Fitting a minibinder to an S1 RNA-binding domain

A surface that mixes charged and oily side chains poses a chemical problem: a binder must cover the oily patches without burying a charge that has no partner. Here that surface belongs to the S1 RNA-binding domain-containing protein of Bhargavaea beijingensis.

Target: MLSPAQEEEKKRLAEERKRQPKERKRSAKKLADLKPGTRVKGKVRRLQPYGAFVDVGAEKDGLVHISKMAPVRVNDPGEIVQPGDTVAVWIESVDPSASKITLTMIGPEENEKSGSRRG

Starting minibinder, 91 residues: SDEREFRRIVRRLLRRHGESEEVVEAVVRIFRRLMFGGLVYRDEEDFLLAVEVMLRQVLEDDEVIEEVVEILRRFYLRKRRRLEEEEGGEQ

The predicted pose of the binder on its target:
Amino acid sequence: MLSPAQEEEKKRLAEERKRQPKERKRSAKKLADLKPGTRVKGKVRRLQPYGAFVDVGAEKDGLVHISKMAPVRVNDPGEIVQPGDTVAVWIESVDPSASKITLTMIGPEENEKSGSRRG
Amino acid sequence: SDEREFRRIVRRLLRRHGESEEVVEAVVRIFRRLMFGGLVYRDEEDFLLAVEVMLRQVLEDDEVIEEVVEILRRFYLRKRRRLEEEEGGEQ
Repeated sequence: MLSPAQEEEKKRLAEERKRQPKERKRSAKKLADLKPGTRVKGKVRRLQPYGAFVDVGAEKDGLVHISKMAPVRVNDPGEIVQPGDTVAVWIESVDPSASKITLTMIGPEENEKSGSRRG
Repeated sequence: SDEREFRRIVRRLLRRHGESEEVVEAVVRIFRRLMFGGLVYRDEEDFLLAVEVMLRQVLEDDEVIEEVVEILRRFYLRKRRRLEEEEGGEQ
């Protein structure tokens, strides 16, 4: 028969182990706290051919698609950012069902100017 | 070089506005990417829009951004003039 203290410690350790993998963003913001159109600072985590993943302090990294990195043709995200860079981005949308954050490096004023002129 | 000249000018401007050395170097990286990074501009308007987009990533103050845009515009036009002289030889 395990003592109450031994069971409590075993439970705490199990919770701690489960939390650590999911708690890498220890003070992560909820998706509801993120407002589309808001400028936020983030750190570039990694690059892919299709864009950059940016840690904006939320539970998930946000994605800046390569088409949203500049209003002109970009062949490689590394032309615009590098891992470890601190950048400002705007929250374009938040998808609650997937816990996804879509980001843009094109601000609202510049986005208006670039509109559909760039295809 | 144009990059060293740009860094000197923009550092003085950004420091006057209280921006850090990290911001200065970020703006210089933006200059390098805009001027030498393989991006293609159809005209000056495309260049200036790309400048505005990229500066917004690291600067917030509209007044500061406009000043840096004007500096970049001057370097762009100077680069274009040099290229036209090499191509033309007409004069």

All structures and binding changes here are computed, and none has been checked by measurement. The starting design, which has no reliably predicted placement on the target, is the first running best. Every swap is in the binder, and each variant is built on the running best and compared with it.

Can I order L49F with E60L without worrying about losing binding?

Result: No, predicted binding drops. Helix 3 gains an aromatic ring and a loop loses an acid, but neither design docks clearly enough to show why this hurts.

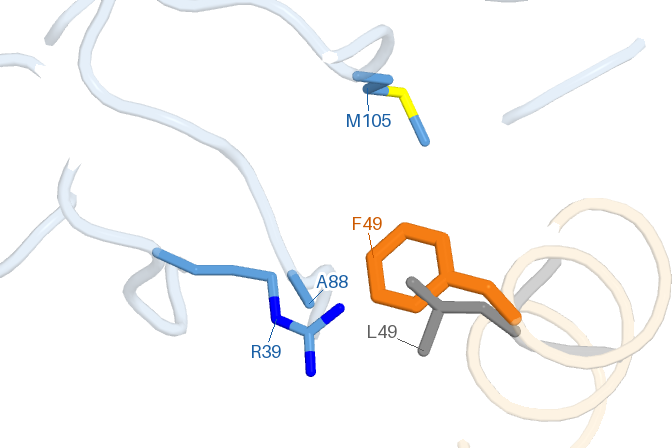
L49F near target R39, A88 and M105, with the old binder laid onto the new pose, the old side chain gray, the new one orange and target residues blue. Dashes in these pictures mark polar contacts in a single prediction; the text goes by what most predictions agree on, which may be fewer bonds.

Do L39T and E52Y compromise recognition of the target?

Result: Yes, modelled recognition suffers. A loop leucine becomes a small polar threonine and a helix 3 acid becomes aromatic. Placement stays uncertain, so no contact explains the loss.

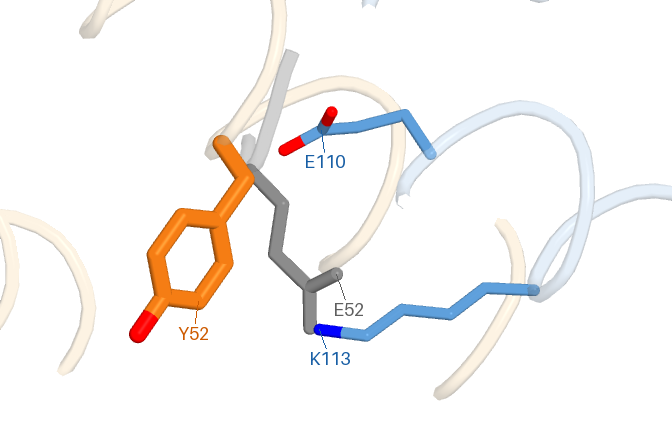
E52Y with target E110 and K113.

Does L39Q strengthen or weaken the complex?

Result: It weakens the predicted complex. The same loop leucine becomes a polar amide, again without a dependable placement. Its oily character may matter.

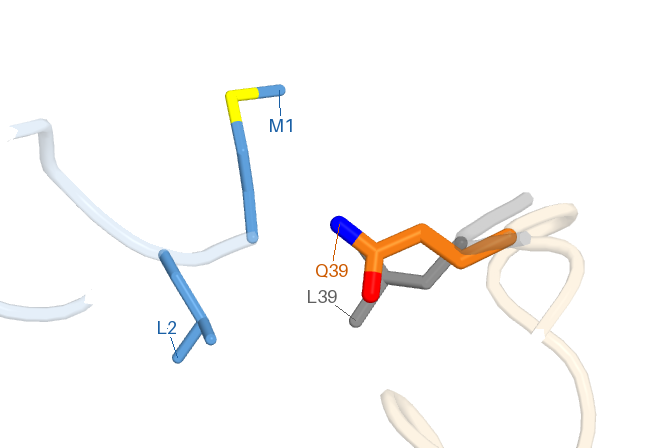
L39Q near target M1 and L2, with the old binder laid onto the new pose.

Can I order V58M without losing binding?

Result: No, binding is expected to drop. A branched valine in helix 3 becomes a longer, flexible methionine, and there are no reliable contacts to interpret.

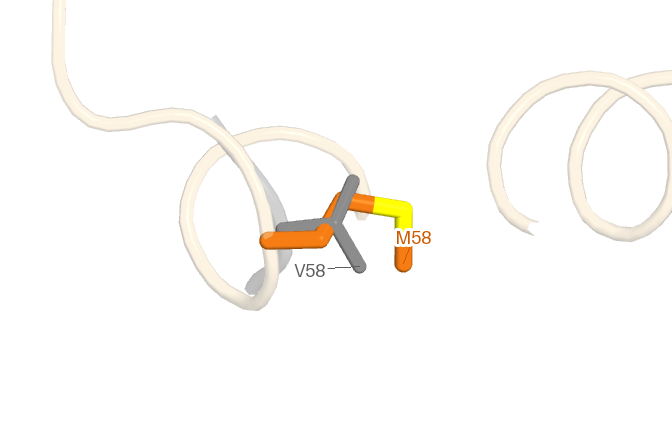
V58M, with the old binder laid onto the new pose and no target residue close enough to draw.

Do R33K and E52R compromise recognition?

Result: No, predicted recognition improves, and this becomes the running best. The binder now has a definite placement. Its K33, in helix 2, rests against target I80, hydrogen-bonds to that residue's backbone and forms a salt bridge with target D85. Binder R52, in helix 3, lies against target E110, though also near the like charge of target K113. A base may suit E110 better than an acid does, but neither swap can be credited alone.

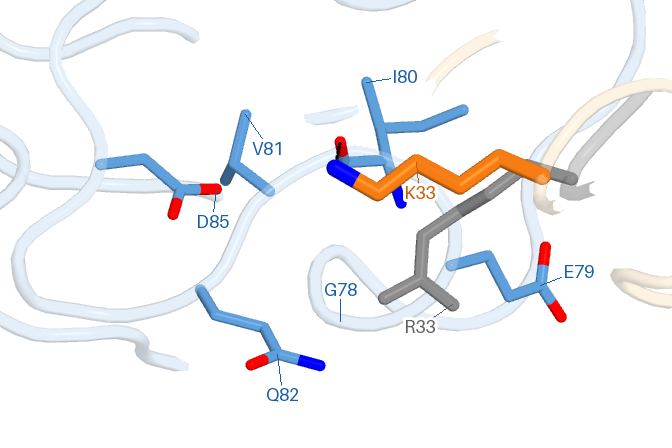
R33K with target G78, I80 and D85.

Do A50V and D62E strengthen or weaken the complex?

Result: They strengthen the modelled complex, and both carry forward. In helix 3, alanine touches only target P71, while valine also reaches V72, a contact that binder Y41 gives up. In helix 4, D62 sits near the like charge of target E109, whereas E62 has no lasting contact here. Fuller oily packing, less repulsion or both could be responsible.

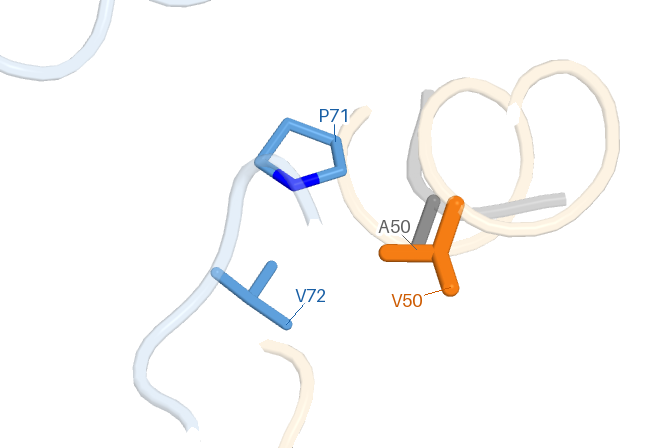
A50V with target P71 and V72.

Can I order L49M without worrying about binding?

Result: No, predicted binding falls sharply. The helix 3 leucine nestles against target E110 and K113, while methionine meets target P71, K113, S114 and R117. Meanwhile binder R52, V53 and R56 lose their packing against target E110, I106 and W90, respectively. The longer side chain seems to unseat its neighbors.

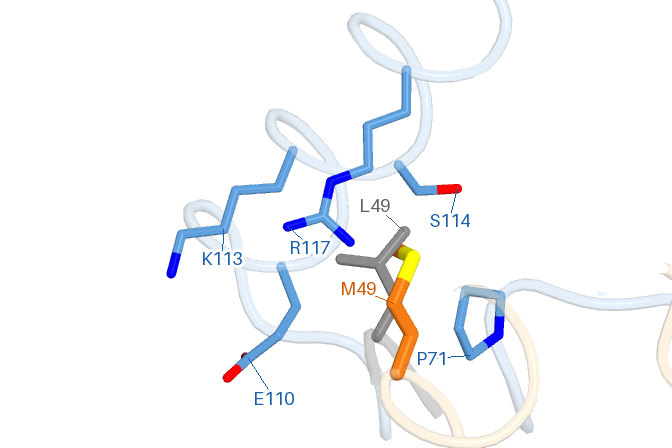
L49M with target P71, E110, K113, S114 and R117.

Do D43H and L49A compromise recognition?

Result: Yes, computed recognition is badly compromised, and the binder no longer docks reliably. The swaps remove a loop acid paired with target R117 and most of the side chain that meets target E110 and K113. Either loss could be to blame.

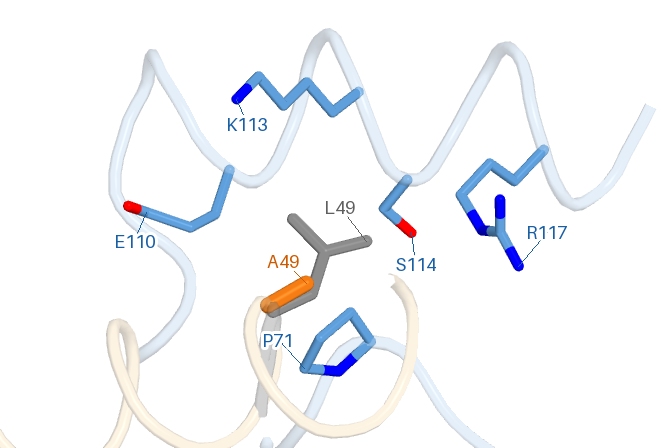
L49A near target E110, K113 and R117, with the variant laid onto the earlier design's pose.

Does R56K strengthen or weaken the complex?

Result: It strengthens the predicted complex and is kept. Lysine preserves this helix 3 position's contacts with the target: a backbone hydrogen bond to R39, packing against W90 and E110, and salt bridges with E109 and E110. Nearby, binder V53 gains target M105, the backbone of binder L59 bonds to target R39, and binder Q57 now bonds to the backbone of target A88 through its own backbone. Binder E60 loses its salt bridge with target R39. The slimmer base may let the helix settle better.

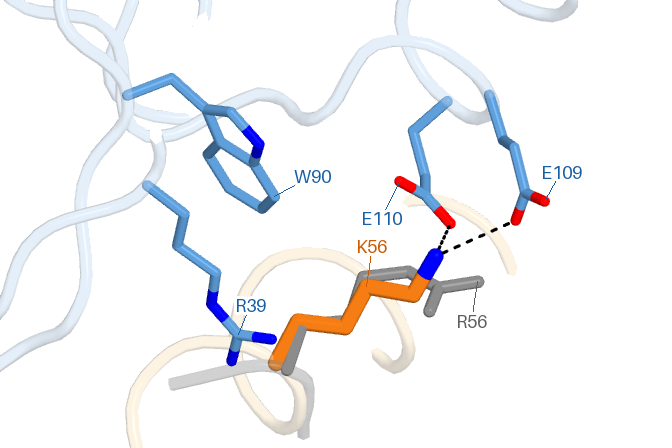
R56K with target R39, W90, E109 and E110.

Can I order Q57L without losing binding?

Result: Yes, binding is expected to improve, and the swap joins the running best. This helix 3 position keeps its contact with target V87 and its backbone bond with target A88, and adds target M105. An oily side chain plausibly suits valine and methionine better than an amide does. Binder K33 also shifts its hydrogen bond from target I80 to G78 and loses the bridge to D85.

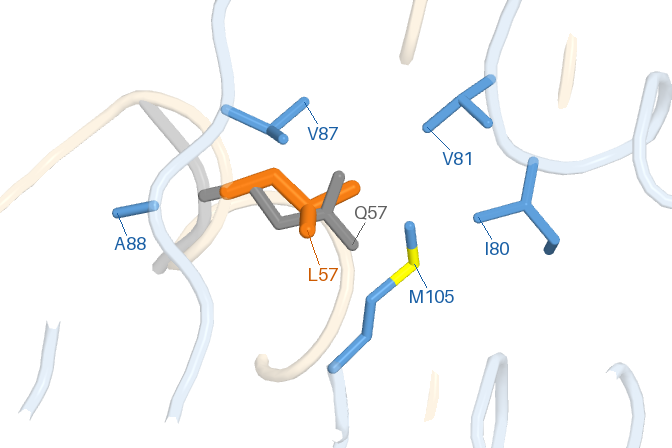
Q57L with target V87, A88 and M105.

Do D43P and E45D compromise recognition?

Result: Yes, predicted recognition suffers severely. Binder D43, in the loop, and E45, in helix 3, both form salt bridges with target R117, and neither replacement holds a steady contact. Binder D46 loses its bridge too, and binder L39 and L49 lose some packing. Proline may reshape the loop, or aspartate may be too short.

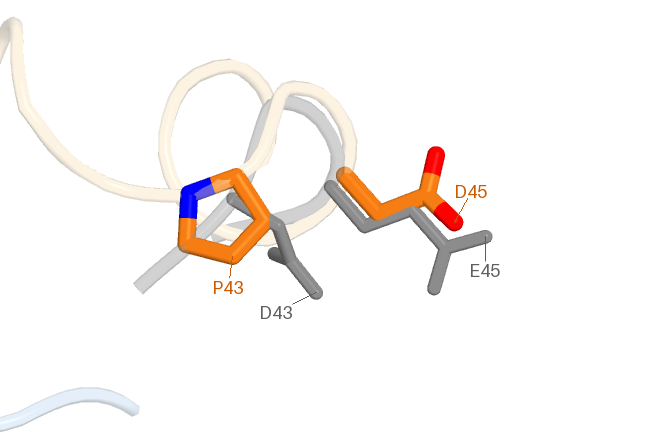
E45D and D43P, with the old binder laid onto the new pose and no target residue close enough to draw.

Does L49R strengthen or weaken the complex?

Result: It greatly weakens the modelled complex. Arginine touches target P71 in place of E110 and K113, and binder D43 and E45 lose their bridges to target R117. New bridges from binder R29 and K33 to target D85 do not compensate. A long, positive side chain probably fits poorly near target K113 and R117.

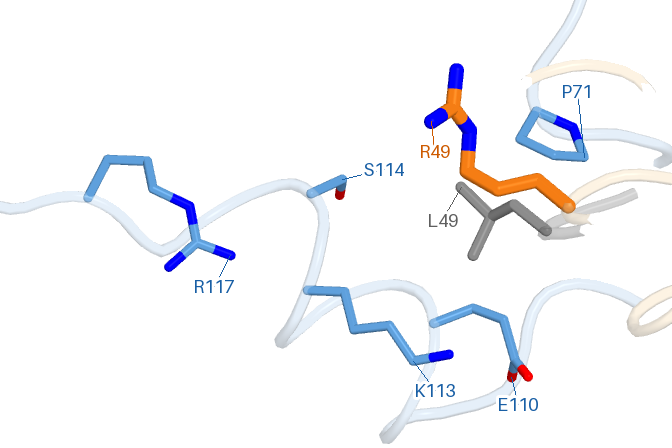
L49R with target P71, E110, K113 and R117.

Can I order D43Q with E45Y without losing binding?

Result: No, computed binding drops steeply. Both neutral replacements let go of target R117, and binder L39 leaves target E79 and I80, although binder R42 gains a hydrogen bond to the backbone of target R73. The lost charge pairing is a likely cause, with each swap's share unknown.

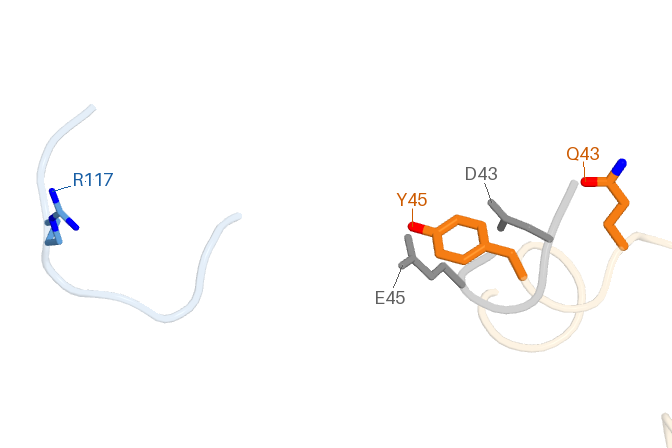
E45Y and D43Q with target R117.

Does E60W compromise recognition?

Result: No, predicted recognition is about the same, and the running best stays. The loop glutamate only grazes target R39 and K41, while tryptophan lies against both and target A88. The added contact brings no clear benefit.

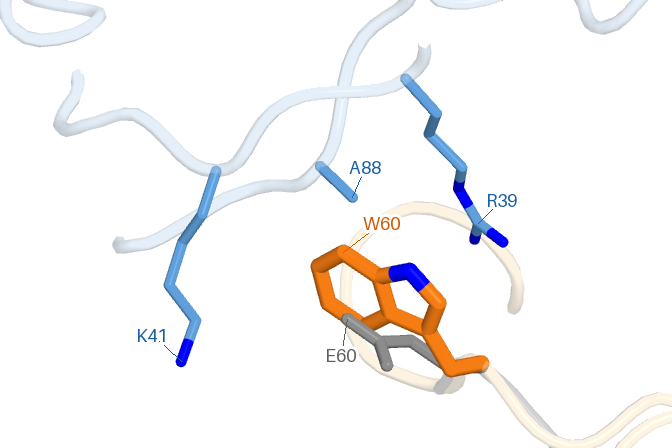
E60W with target R39, K41 and A88.

Do L39E and V50L strengthen or weaken the complex?

Result: They greatly weaken the predicted complex, leaving no dependable placement. Binder L39 normally rests on target E79 and I80, where an acid could be repelled. Binder V50 fits against target P71 and V72, where leucine could be too bulky. The two effects cannot be separated.

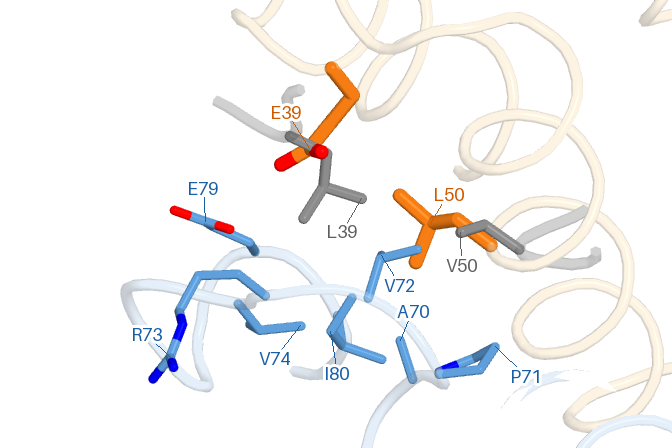
L39E and V50L with target P71, V72, E79 and I80.

Can I order L49N without worrying about binding?

Result: No, binding is expected to drop. Asparagine only brushes target P71, E110, K113 and R117. Being shorter and polar, it probably cannot match leucine's packing against the carbon stems of target E110 and K113.

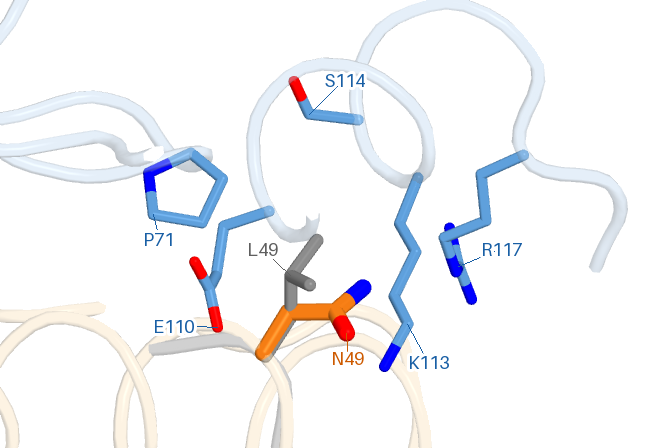
L49N with target P71, E110, K113 and R117.

The best design overall carries R33K, A50V, E52R, R56K, Q57L and D62E. It is predicted to bind far better than the start, with a confidently modelled interface.

Final design: SDEREFRRIVRRLLRRHGESEEVVEAVVRIFRKLMFGGLVYRDEEDFLLVVRVMLKLVLEDEEVIEEVVEILRRFYLRKRRRLEEEEGGEQ

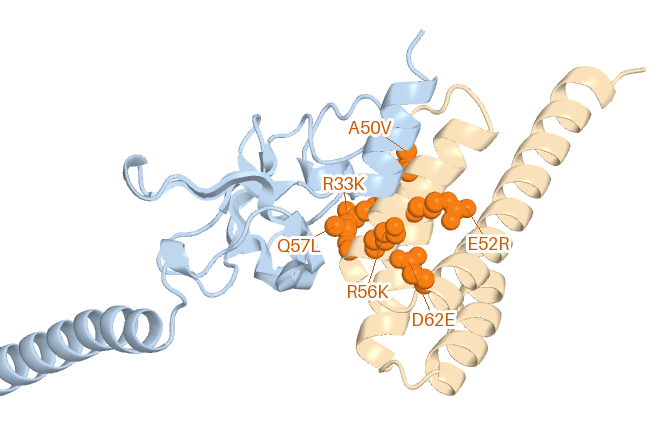
The final complex, with the target pale blue, the binder pale orange and side chains that differ from the start as orange spheres.

What does this target want from a binder? The predictions favor an interface carried by helix 3, with closely fitted oily side chains: binder L49 against target E110 and K113, V50 against target P71 and V72, V53 against target M105 and I106, M54 against target I80, and L57 against target V87 and M105. Outside that helix, binder K33 and L39 both meet target I80.

Around this core, they favor matched charges: acids at binder positions 43, 45 and 46 for target R117, and lysine over arginine at binder position 56 for target E109 and E110. Some mismatch is tolerated, since binder R52 ends up near target K113 and binder E62 near target E109. The predictions argue against replacing binder L49, making binder L39 polar or disturbing the acid cluster, although those acids are only ever changed in paired swaps.